# A nanobody against immunity protein 8

The site on immunity protein 8 of a polymorphic toxin system posed a mixed chemical problem. Acidic side chains lay near aromatic and aliphatic ones, and loops offered exposed backbone. A binder had to cover the nonpolar surface without leaving the neighbouring polar groups unsatisfied. All structures and effects described here were computed, with designs judged at their predicted interface, and none was measured.

Target sequence: MNAELKRLHSPDIYDLENYKPESPANFSFLLQAMIGPVGEDGEESFDIEVCTPKWIEENCAQDVVIIGSHYLIVREYNYKKIIESIRIFLLGCSGEDWGEVARKVSRLGLWEFEGYES

Starting nanobody sequence: QVQLVESGGGLVQAGGSLRLSCAASGILISRVSMAWYRQDPGKQRALVARIEIKDSTEYDDSVKGRFTISRDNAKNTVHLQMNSLKPEDTAVYYCNARDLAIAVHYWGQGTQVTVSS

This is the structural model for those sequences.
């Protein structure tokens, strides 16, 4: 069983494909990657924080240590490069069932069912 | 352990005002990004207003000049002042906290705002 990107959406950005940040090197938004099994219907949400290095420098508390899981750090906004990078990551996300696959995908983004497995 | 509890929603006539409040516990709002999102039936959540730790703000174009996000760090509470309300503002409104140290969003349960014509 393999993972595939079904669609991208953001509650922060109405139109991801045509998004043009006011500052090309200084932005942040929540990206929800909808990912499911290859060749099957169904998708689950994996939350990714898309940021530029300059946005982090200006908007995180100076004394905080950032644990870098679930970030997508970009120098500029490029919709197609984001898609390509996610798809490349998903090539390594295979398993016997969806639970195993989703746990591997969760290295990329916070899985919507992460808290329900316990 | 982090909880966000919204209040202040309800039914209001077009042209009226509401003040939404979000009480946070288990997190210091002075150290995180706080926001309000809305969700229409059958649609995904959409950003309404955000306030950063340095008090810079961002608003959706449809609410600029009508809505104001603010925070009271001493009470650990975020507010959304909603003026000149329109029927199109009818939605469930969610409080959100973004902790950039661990890339986590926390969500409240939501509060219904209904604007009648």
């Amino acid at each position: 069983m393999n993972a595939e990107l079904k669609r991208l959406h953001s509650p922060d950005i109405y139109d991801l494909e045509n998004y043009k940040p006011e500052s090309p090197a200084n932005f942040s938004f929540l990206l929800q990657a909808m990912i499911g099994p290859v060749g099957e219907d169904g998708e689950e949400s994996f939350d990714i924080e898309v940021c530029t290095p300059k946005w982090i420098e200006e908007n995180c508390a100076q004394d905080v240590v950032i644990i870098g899981s679930h970030y997508l750090i970009v120098r500029e906004y490029n919709y197609k490069k984001i898609i390509e990078s996610i798809r490349i990551f998903l090539l390594g996300c295979s398993g016997e069932d969806w639970g195993e696959v989703a746990r591997k995908v969760s290295r990329l983004g916070l899985w919507e069912f992460e808290g329900y497995e316990s | 352990q982090v909880q966000l509890v919204e209040s202040g929603g309800g039914l209001v006539q077009a042209g009226g005002s509401l003040r939404l409040s979000c009480a946070a516990s288990g997190i210091l709002i002075s150290r995180v990004s706080m926001a309000w999102y809305r969700q229409d039936p059958g649609k995904q959540r959409a950003l309404v207003a955000r306030i950063e730790i340095k008090d810079s703000t961002e608003y959706d174009d449809s609410v600029k000049g009508r809505f104001t996000i603010s925070r009271d760090n001493a009470k650990n509470t975020v507010h959304l002042q909603m003026n000149s309300l329109k029927p199109e503002d009818t939605a469930v409104y969610y409080c959100n906290a973004r902790d950039l140290a661990i890339a986590v969003h926390y969500w409240g349960q939501g509060t219904q705002v209904t604007v009648s014509s």

Residues are numbered sequentially along each chain, with no antibody numbering scheme. Mutations were always in the nanobody, and each variant was built on and compared with the baseline, the best design up to that point.

## The CDR3 loop

The first variant had methionine in place of Arg98 and arginine in place of Ala101. Arg98 had formed a salt bridge with target Glu49, hydrogen-bonded to target Ser28 and rested on target Trp55. Ala101 had paired its backbone with that of target Ile67. The mutations were predicted to be severely damaging, and no reliable complex emerged. Removing the charge opposite the glutamate was a plausible cause, as was crowding at position 101.

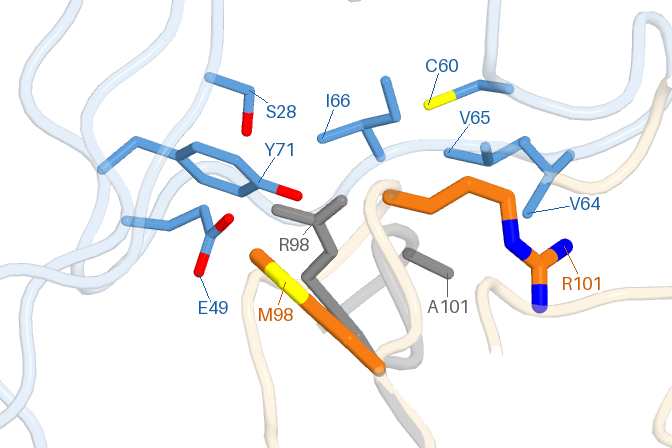
Met98 and Arg101 overlaid on the baseline pose near target Ser28, Glu49 and Val64, with old side chains gray, new ones orange and target residues blue. Dashes in these pictures mark polar contacts in a single prediction; the text counts only contacts that most of the models share.

Next came glutamate in place of Asp99, which had no stable contact, and proline in place of Leu100. The leucine had lain against target Trp55 and Cys60, its backbone bonded to target Tyr71. Computed binding went up, and this variant became the baseline. Glu99 made no lasting contact, while Pro100 kept the Tyr71 bond and met target Cys60 and Val64. Nanobody Ala101 and Ile102 gained backbone hydrogen bonds to target Gly68 and His70, respectively, suggesting that proline might hold the loop in a suitable shape.

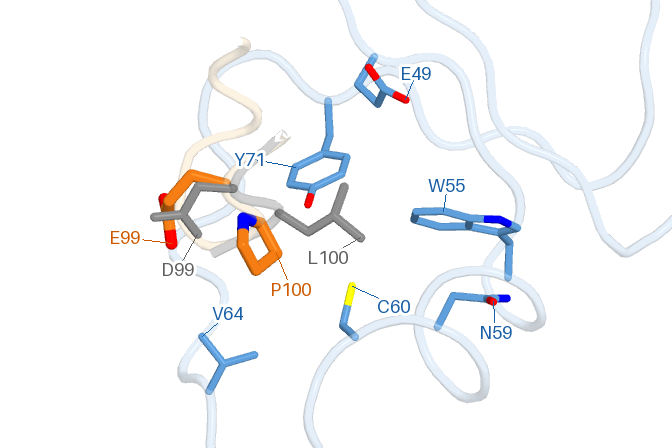
Glu99 and Pro100 with target Trp55, Cys60, Val64 and Tyr71.

Threonine in place of Arg98 was then combined with lysine in place of Pro100. The arginine had been lying against target Glu49 and Trp55, and the proline against target Cys60, Val64 and Tyr71. This variant was predicted to bind far more weakly, with no dependable pose. Threonine lacks arginine's reach and charge, and lysine lacks proline's rigidity, so either could have been responsible.

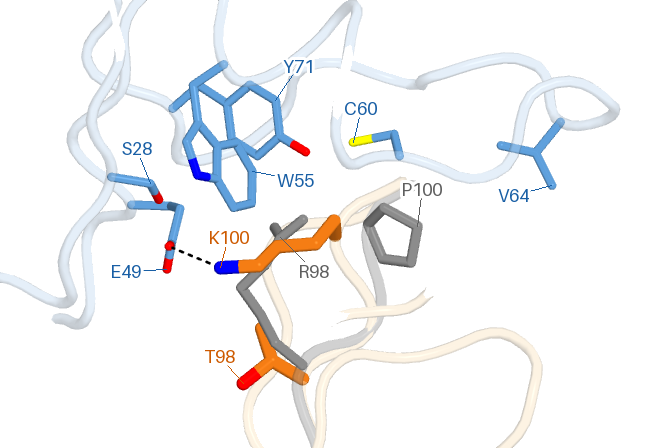
Thr98 and Lys100 with target Glu49, Trp55, Cys60 and Tyr71.

## CDR2 and the flanks of CDR3

Another variant carried glutamine in place of nanobody Glu58, which had no persistent contact, and arginine in place of Val104, which touched target Leu110. The predicted effect was positive, and both mutations were carried forward. Gln58 remained without a partner, Arg104 still touched Leu110, and nanobody Glu52 came against target Asn59. The contacts explained little, although both mutations made the nanobody more positive, which might suit an acidic target.

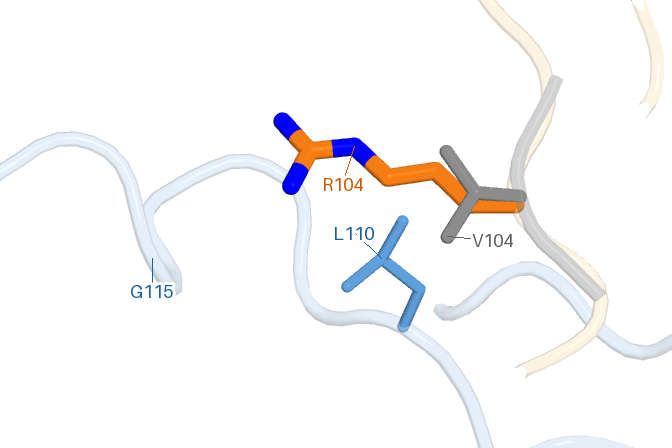
Arg104 with target Leu110 and Gly115.

Tyrosine in place of Ile53 was paired with threonine in place of Ala103. Ile53 had covered target Asn59, Cys60 and Ala61, and Ala103 had sat against target His70 and Tyr71. The pair was predicted to impair binding. Tyr53 covered the same residues, while Thr103 added contact with target Glu49 and a hydrogen bond to the backbone of target Ser69. However, nanobody Glu52 left target Asn59 and Pro100 left target Val64, so the added bulk may have shifted the loops.

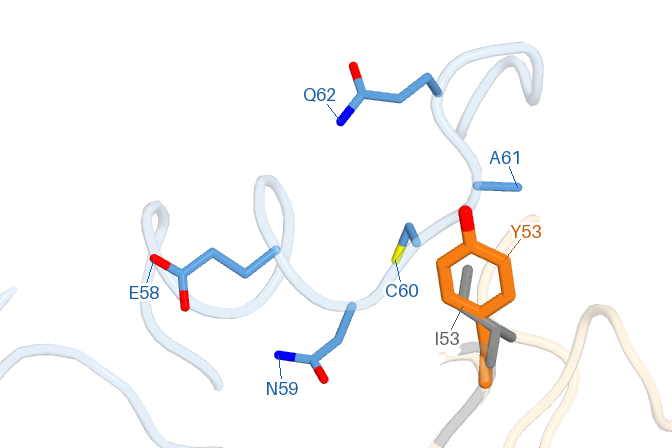
Tyr53 with target Asn59, Cys60 and Ala61.

The following variant had glycine in place of Ile102 and lysine in place of His105. Ile102 had contacted target Ile67 and Ser69 and bonded through its backbone to target His70. His105 had touched target Leu30 and hydrogen-bonded to target Glu49. Computed binding fell steeply, and the nanobody could not be placed with confidence. Glycine probably removed packing and loosened the loop, while lysine may have been a poor substitute for the histidine ring.

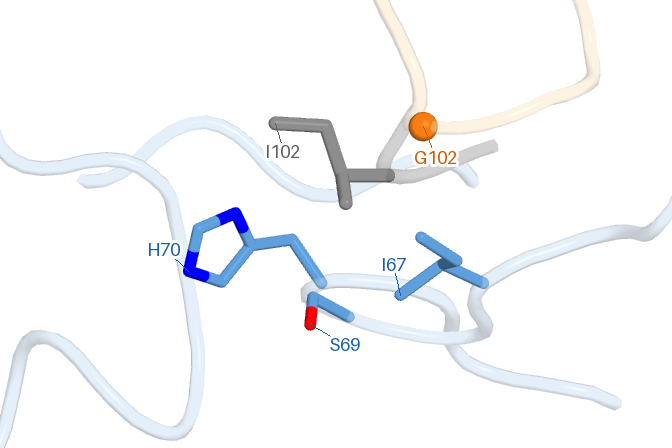
Gly102 with target Ile67, Ser69 and His70.

Leucine in place of Arg50 came with tyrosine in place of Ala101. Arg50 had formed a salt bridge with target Asp12, and the Ala101 backbone had bonded to target Ile67 and Gly68. Together they were predicted to be highly damaging. Tyr101 preserved the backbone pairing and reached target Val64, but Leu50 found no steady partner. The lost salt bridge was the more evident explanation.

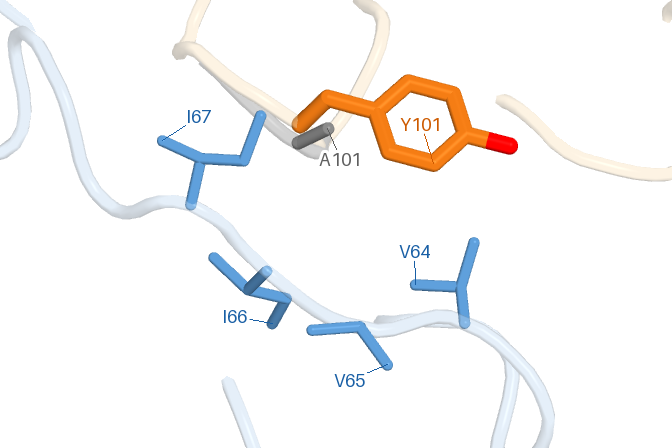
Tyr101 with target Val64, Val65, Ile66 and Ile67.

## The helix and loop around target Trp55

Aspartate in place of Ser33 was tested alongside valine in place of Ile53. The serine had only grazed target Trp55, whereas the isoleucine had spanned target Asn59, Cys60 and Ala61. The variant was predicted to bind more weakly. Asp33 still only grazed the tryptophan, and Val53 retained just a faint contact with Asn59. Valine was probably too short for this patch, and an extra negative charge may also have been unwelcome.

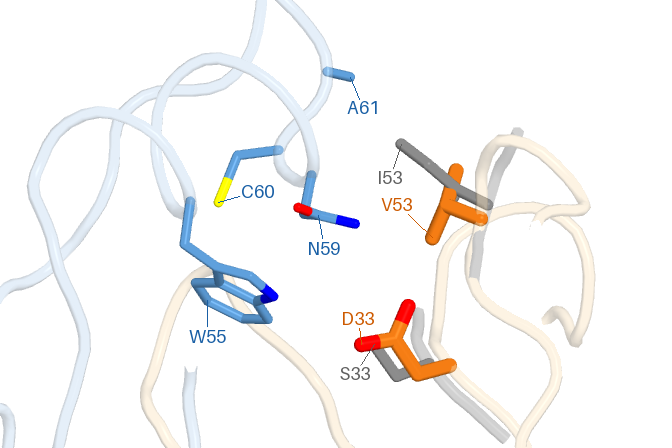
Asp33 and Val53 with target Trp55, Asn59, Cys60 and Ala61.

Glycine in place of Ser33, again removing the light touch on target Trp55, was combined with valine in place of Ala101, whose contacts with target Ile67 and Gly68 were through backbone. This was predicted to improve binding and became the new baseline. Gly33 had no regular contact, while Val101 kept the backbone bonds and added packing against Ile67. Nanobody Arg50 also gained a hydrogen bond to the backbone of target Ser28. Valine suits extended backbone and nonpolar neighbours, though the glycine could have contributed by making room.

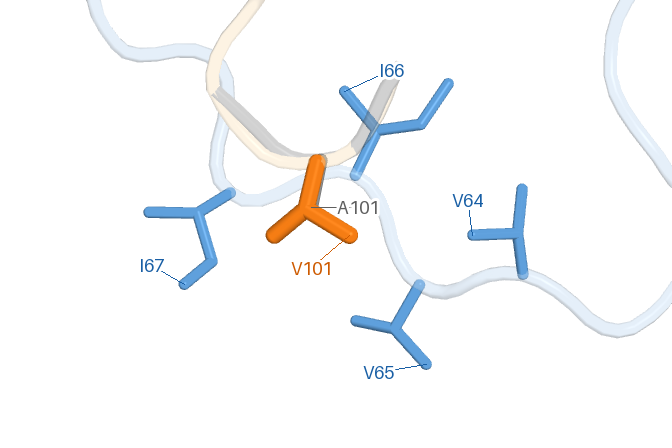
Val101 with target Val64, Val65, Ile66 and Ile67.

The next mutations were leucine in place of Ile53 and lysine in place of Pro100. Ile53 had covered target Asn59 through Ala61, and the Pro100 backbone had bonded to target Tyr71. The predicted effect was strongly negative. Leu53 lost Asn59. Lys100 kept the Tyr71 bond, lay along target Trp55 and Cys60, and hydrogen-bonded to the Asn59 backbone. Further along CDR3, a backbone bond from Ala103 to target Ser69 replaced the one from Ile102 to target His70, suggesting that the loop had resettled.

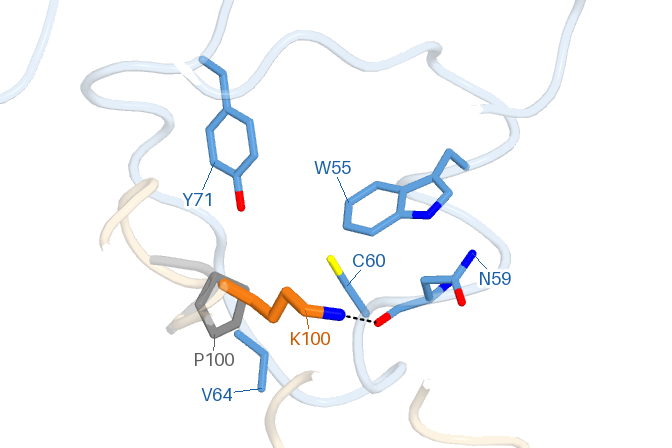
Lys100 with target Trp55, Asn59, Cys60 and Tyr71.

Lysine in place of Pro100, the residue bonded to target Tyr71, was also tried with threonine in place of Arg104, which rested on target Leu110. Computed binding dropped sharply. Thr104 scarcely reached Leu110, while Lys100 made the same contacts as before, with the same exchange of backbone bonds. The repetition pointed toward the lysine, whose new contacts may not have repaid the cost of confining a flexible, charged chain.

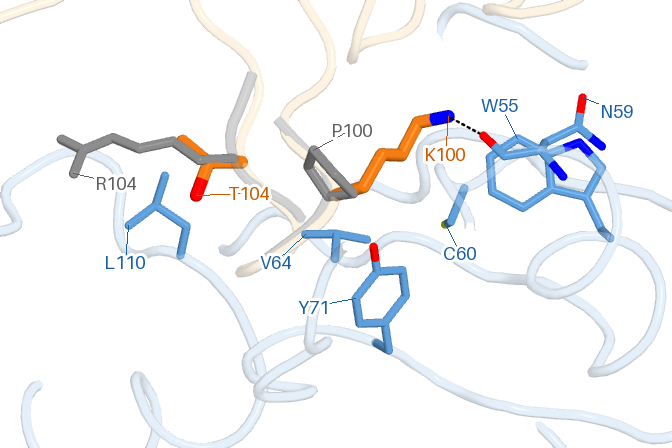
Lys100 and Thr104 with target Trp55, Cys60, Tyr71 and Leu110.

## CDR3 along target Ile67 to Tyr71

One variant restored starting residues, with leucine in place of Pro100 and alanine in place of Val101. Pro100 had bonded to target Tyr71, and Val101 had both paired with and leaned on target Ile67. The reversal was predicted to impair binding. Leu100 regained target Trp55 and Cys60, but Ala101 lost the side-chain packing, and the backbone bonds switched as they had with lysine. This supported the idea that proline shaped the loop, although the loss of valine could also account for the decline.

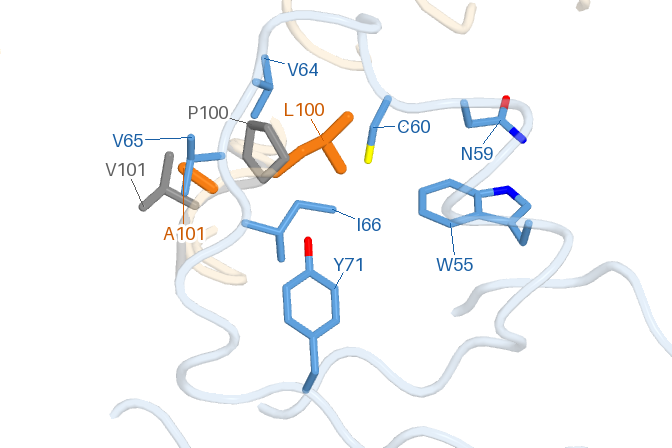
Leu100 and Ala101 with target Trp55, Cys60, Val64 and Tyr71.

Histidine in place of Lys54 accompanied proline in place of Ala103. Lys54 had hydrogen-bonded to the backbone of target Glu58, and Ala103 had touched target His70 and Tyr71. These mutations were predicted to be tolerated, with essentially no change, and the baseline was kept. His54 only brushed the glutamate, while Pro103 added contact with target Glu49. The backbone bonds to target Gly68 and His70 disappeared, so new packing may have offset lost hydrogen bonding.

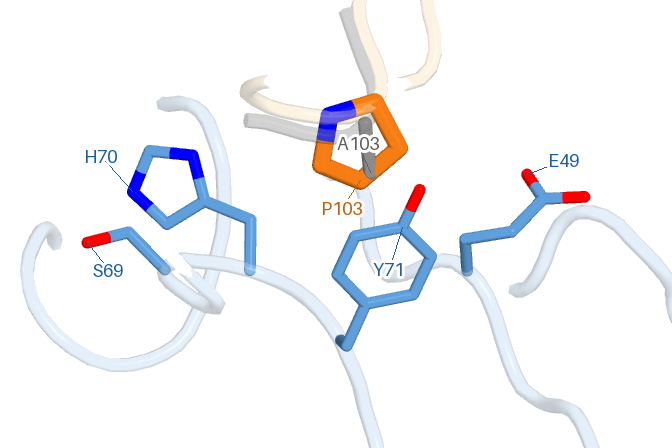
Pro103 with target Glu49, Ser69, His70 and Tyr71.

Tyrosine was then put in place of both Arg98 and Pro100. The arginine had been salt-bridged to target Glu49 beside target Trp55, and the proline bonded to target Tyr71. Binding was predicted to be much weaker, and modelling gave no trustworthy arrangement. Despite the aromatic neighbours, the tyrosines may have been too bulky, and they supplied neither positive charge nor backbone restraint.

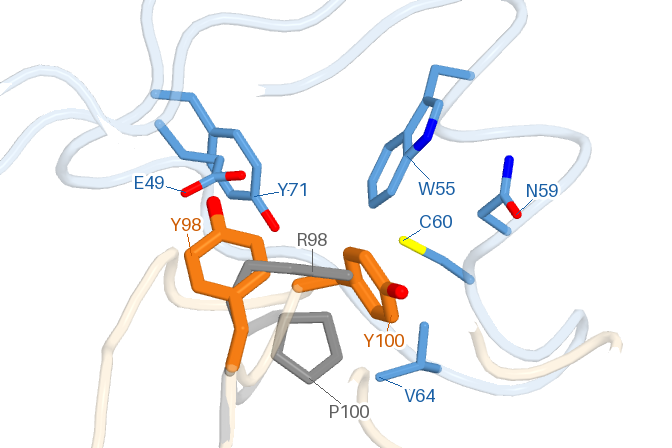
Tyr98 and Tyr100 overlaid on the baseline pose near target Glu49, Trp55 and Tyr71.

## The polar contacts of CDR2 and CDR3

Tyrosine in place of Arg50 was paired with arginine in place of Ser56. Arg50 had engaged target Asp12 and the backbone of target Ser28, while Ser56 had skimmed target Asn59. The predicted effect was large and negative. Tyr50 made only marginal contact with target Trp55, and Arg56 with target Asn26 and Asn59. A positive charge elsewhere on CDR2 apparently could not stand in for one positioned at Asp12.

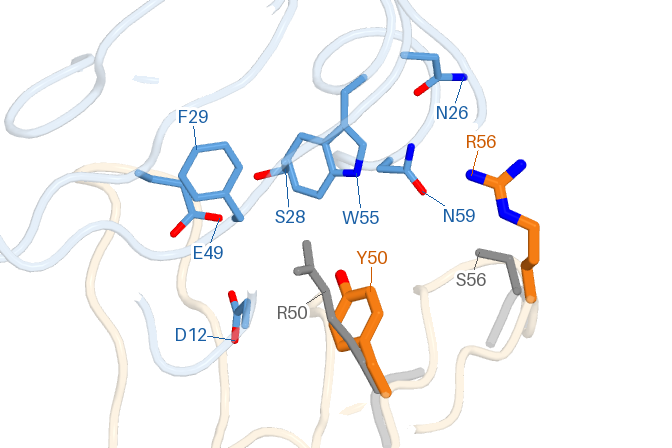
Tyr50 and Arg56 with target Asp12, Asn26, Ser28, Trp55 and Asn59.

A further variant had glutamate in place of Lys54, which bonded to the backbone of target Glu58, and methionine in place of Ala103, which touched target His70 and Tyr71. It was predicted to impair binding severely. Glu54 lost the hydrogen bond, while Met103 added contact with target Glu49 and a backbone bond to His70. Since the variant with His54 had lost that bond without an overall penalty, repulsion between glutamates or crowding by methionine seemed likelier causes.

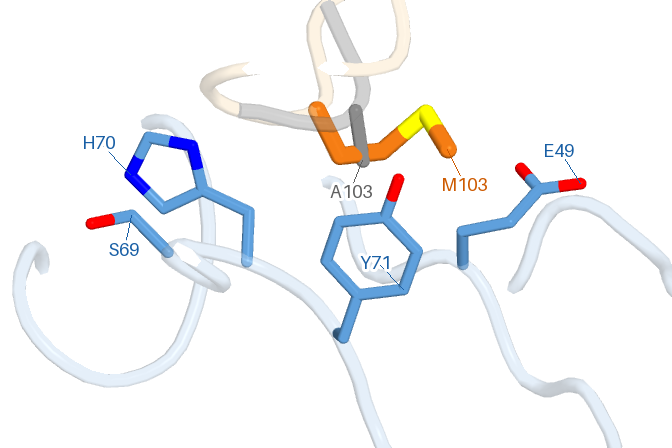
Met103 with target Glu49, Ser69, His70 and Tyr71.

Phenylalanine in place of Glu52 came with tryptophan in place of Arg104. The old residues had touched target Asn59 and Leu110, respectively. Computed binding went down substantially. Phe52 lay against target Trp55, and Trp104 stayed on Leu110. Nanobody Arg98 left Trp55 and took over the salt bridge to target Asp12 from Arg50, suggesting that the phenyl ring had displaced the arginines. Losing the charge at position 104 may have added to the cost.

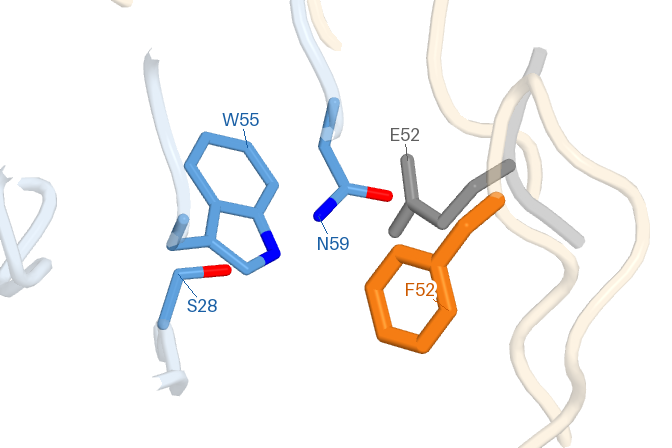
Phe52 with target Ser28, Trp55 and Asn59.

Histidine in place of Ser56 was combined with valine in place of Arg98. Ser56 had been at the fringe of target Asn59, and Arg98 had contacted target Glu49 and Trp55. The variant was predicted to bind far more weakly, and its placement was uncertain. As with the other replacements of Arg98, the missing long, positive side chain was the likeliest reason.

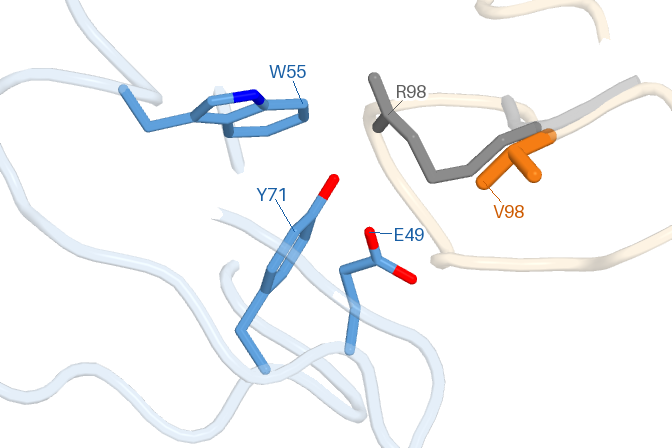
Val98 with target Glu49, Trp55 and Tyr71.

## The resulting interface

The best design carried Gly33, Gln58, Glu99, Pro100, Val101 and Arg104. It had a confidently modelled interface and was predicted to bind much more tightly than the starting nanobody.

Final nanobody sequence: QVQLVESGGGLVQAGGSLRLSCAASGILISRVGMAWYRQDPGKQRALVARIEIKDSTQYDDSVKGRFTISRDNAKNTVHLQMNSLKPEDTAVYYCNAREPVIARHYWGQGTQVTVSS

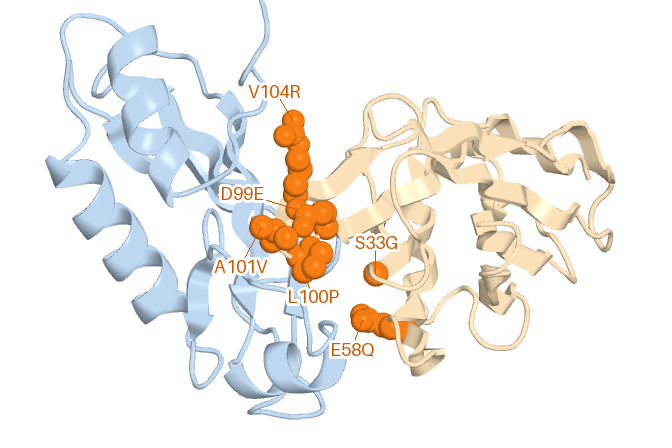
The final complex, with the target pale blue, the nanobody pale orange and side chains that differ from the start as orange spheres.

Because mutations always came in pairs, preferences at single positions remained inferences. The predictions favored long, positive side chains at the target's acids: Arg50 at target Asp12, and Arg98 at target Glu49 and Trp55. Every variant that replaced either fared much worse.

In CDR3 they favored backbone hydrogen bonding along target Ile67 to Tyr71, with rigid proline at 100, branched nonpolar residues at 101 and 102, and a compact residue at 103. Arg104 lay against target Leu110, and His105 bonded to target Glu49. In CDR2, isoleucine at 53 appeared to fit target Asn59 through Ala61 best. Nanobody Arg31 at target Asp63, and framework Tyr37, Gln44 and Leu47 around target His9, Pro11 and Asp12, completed the interface but were never varied.

The predictions argued against lysine at 100, acids at 33 or 54, and an aromatic ring at 52. Added contacts were not enough when they came with a shifted loop or a displaced arginine.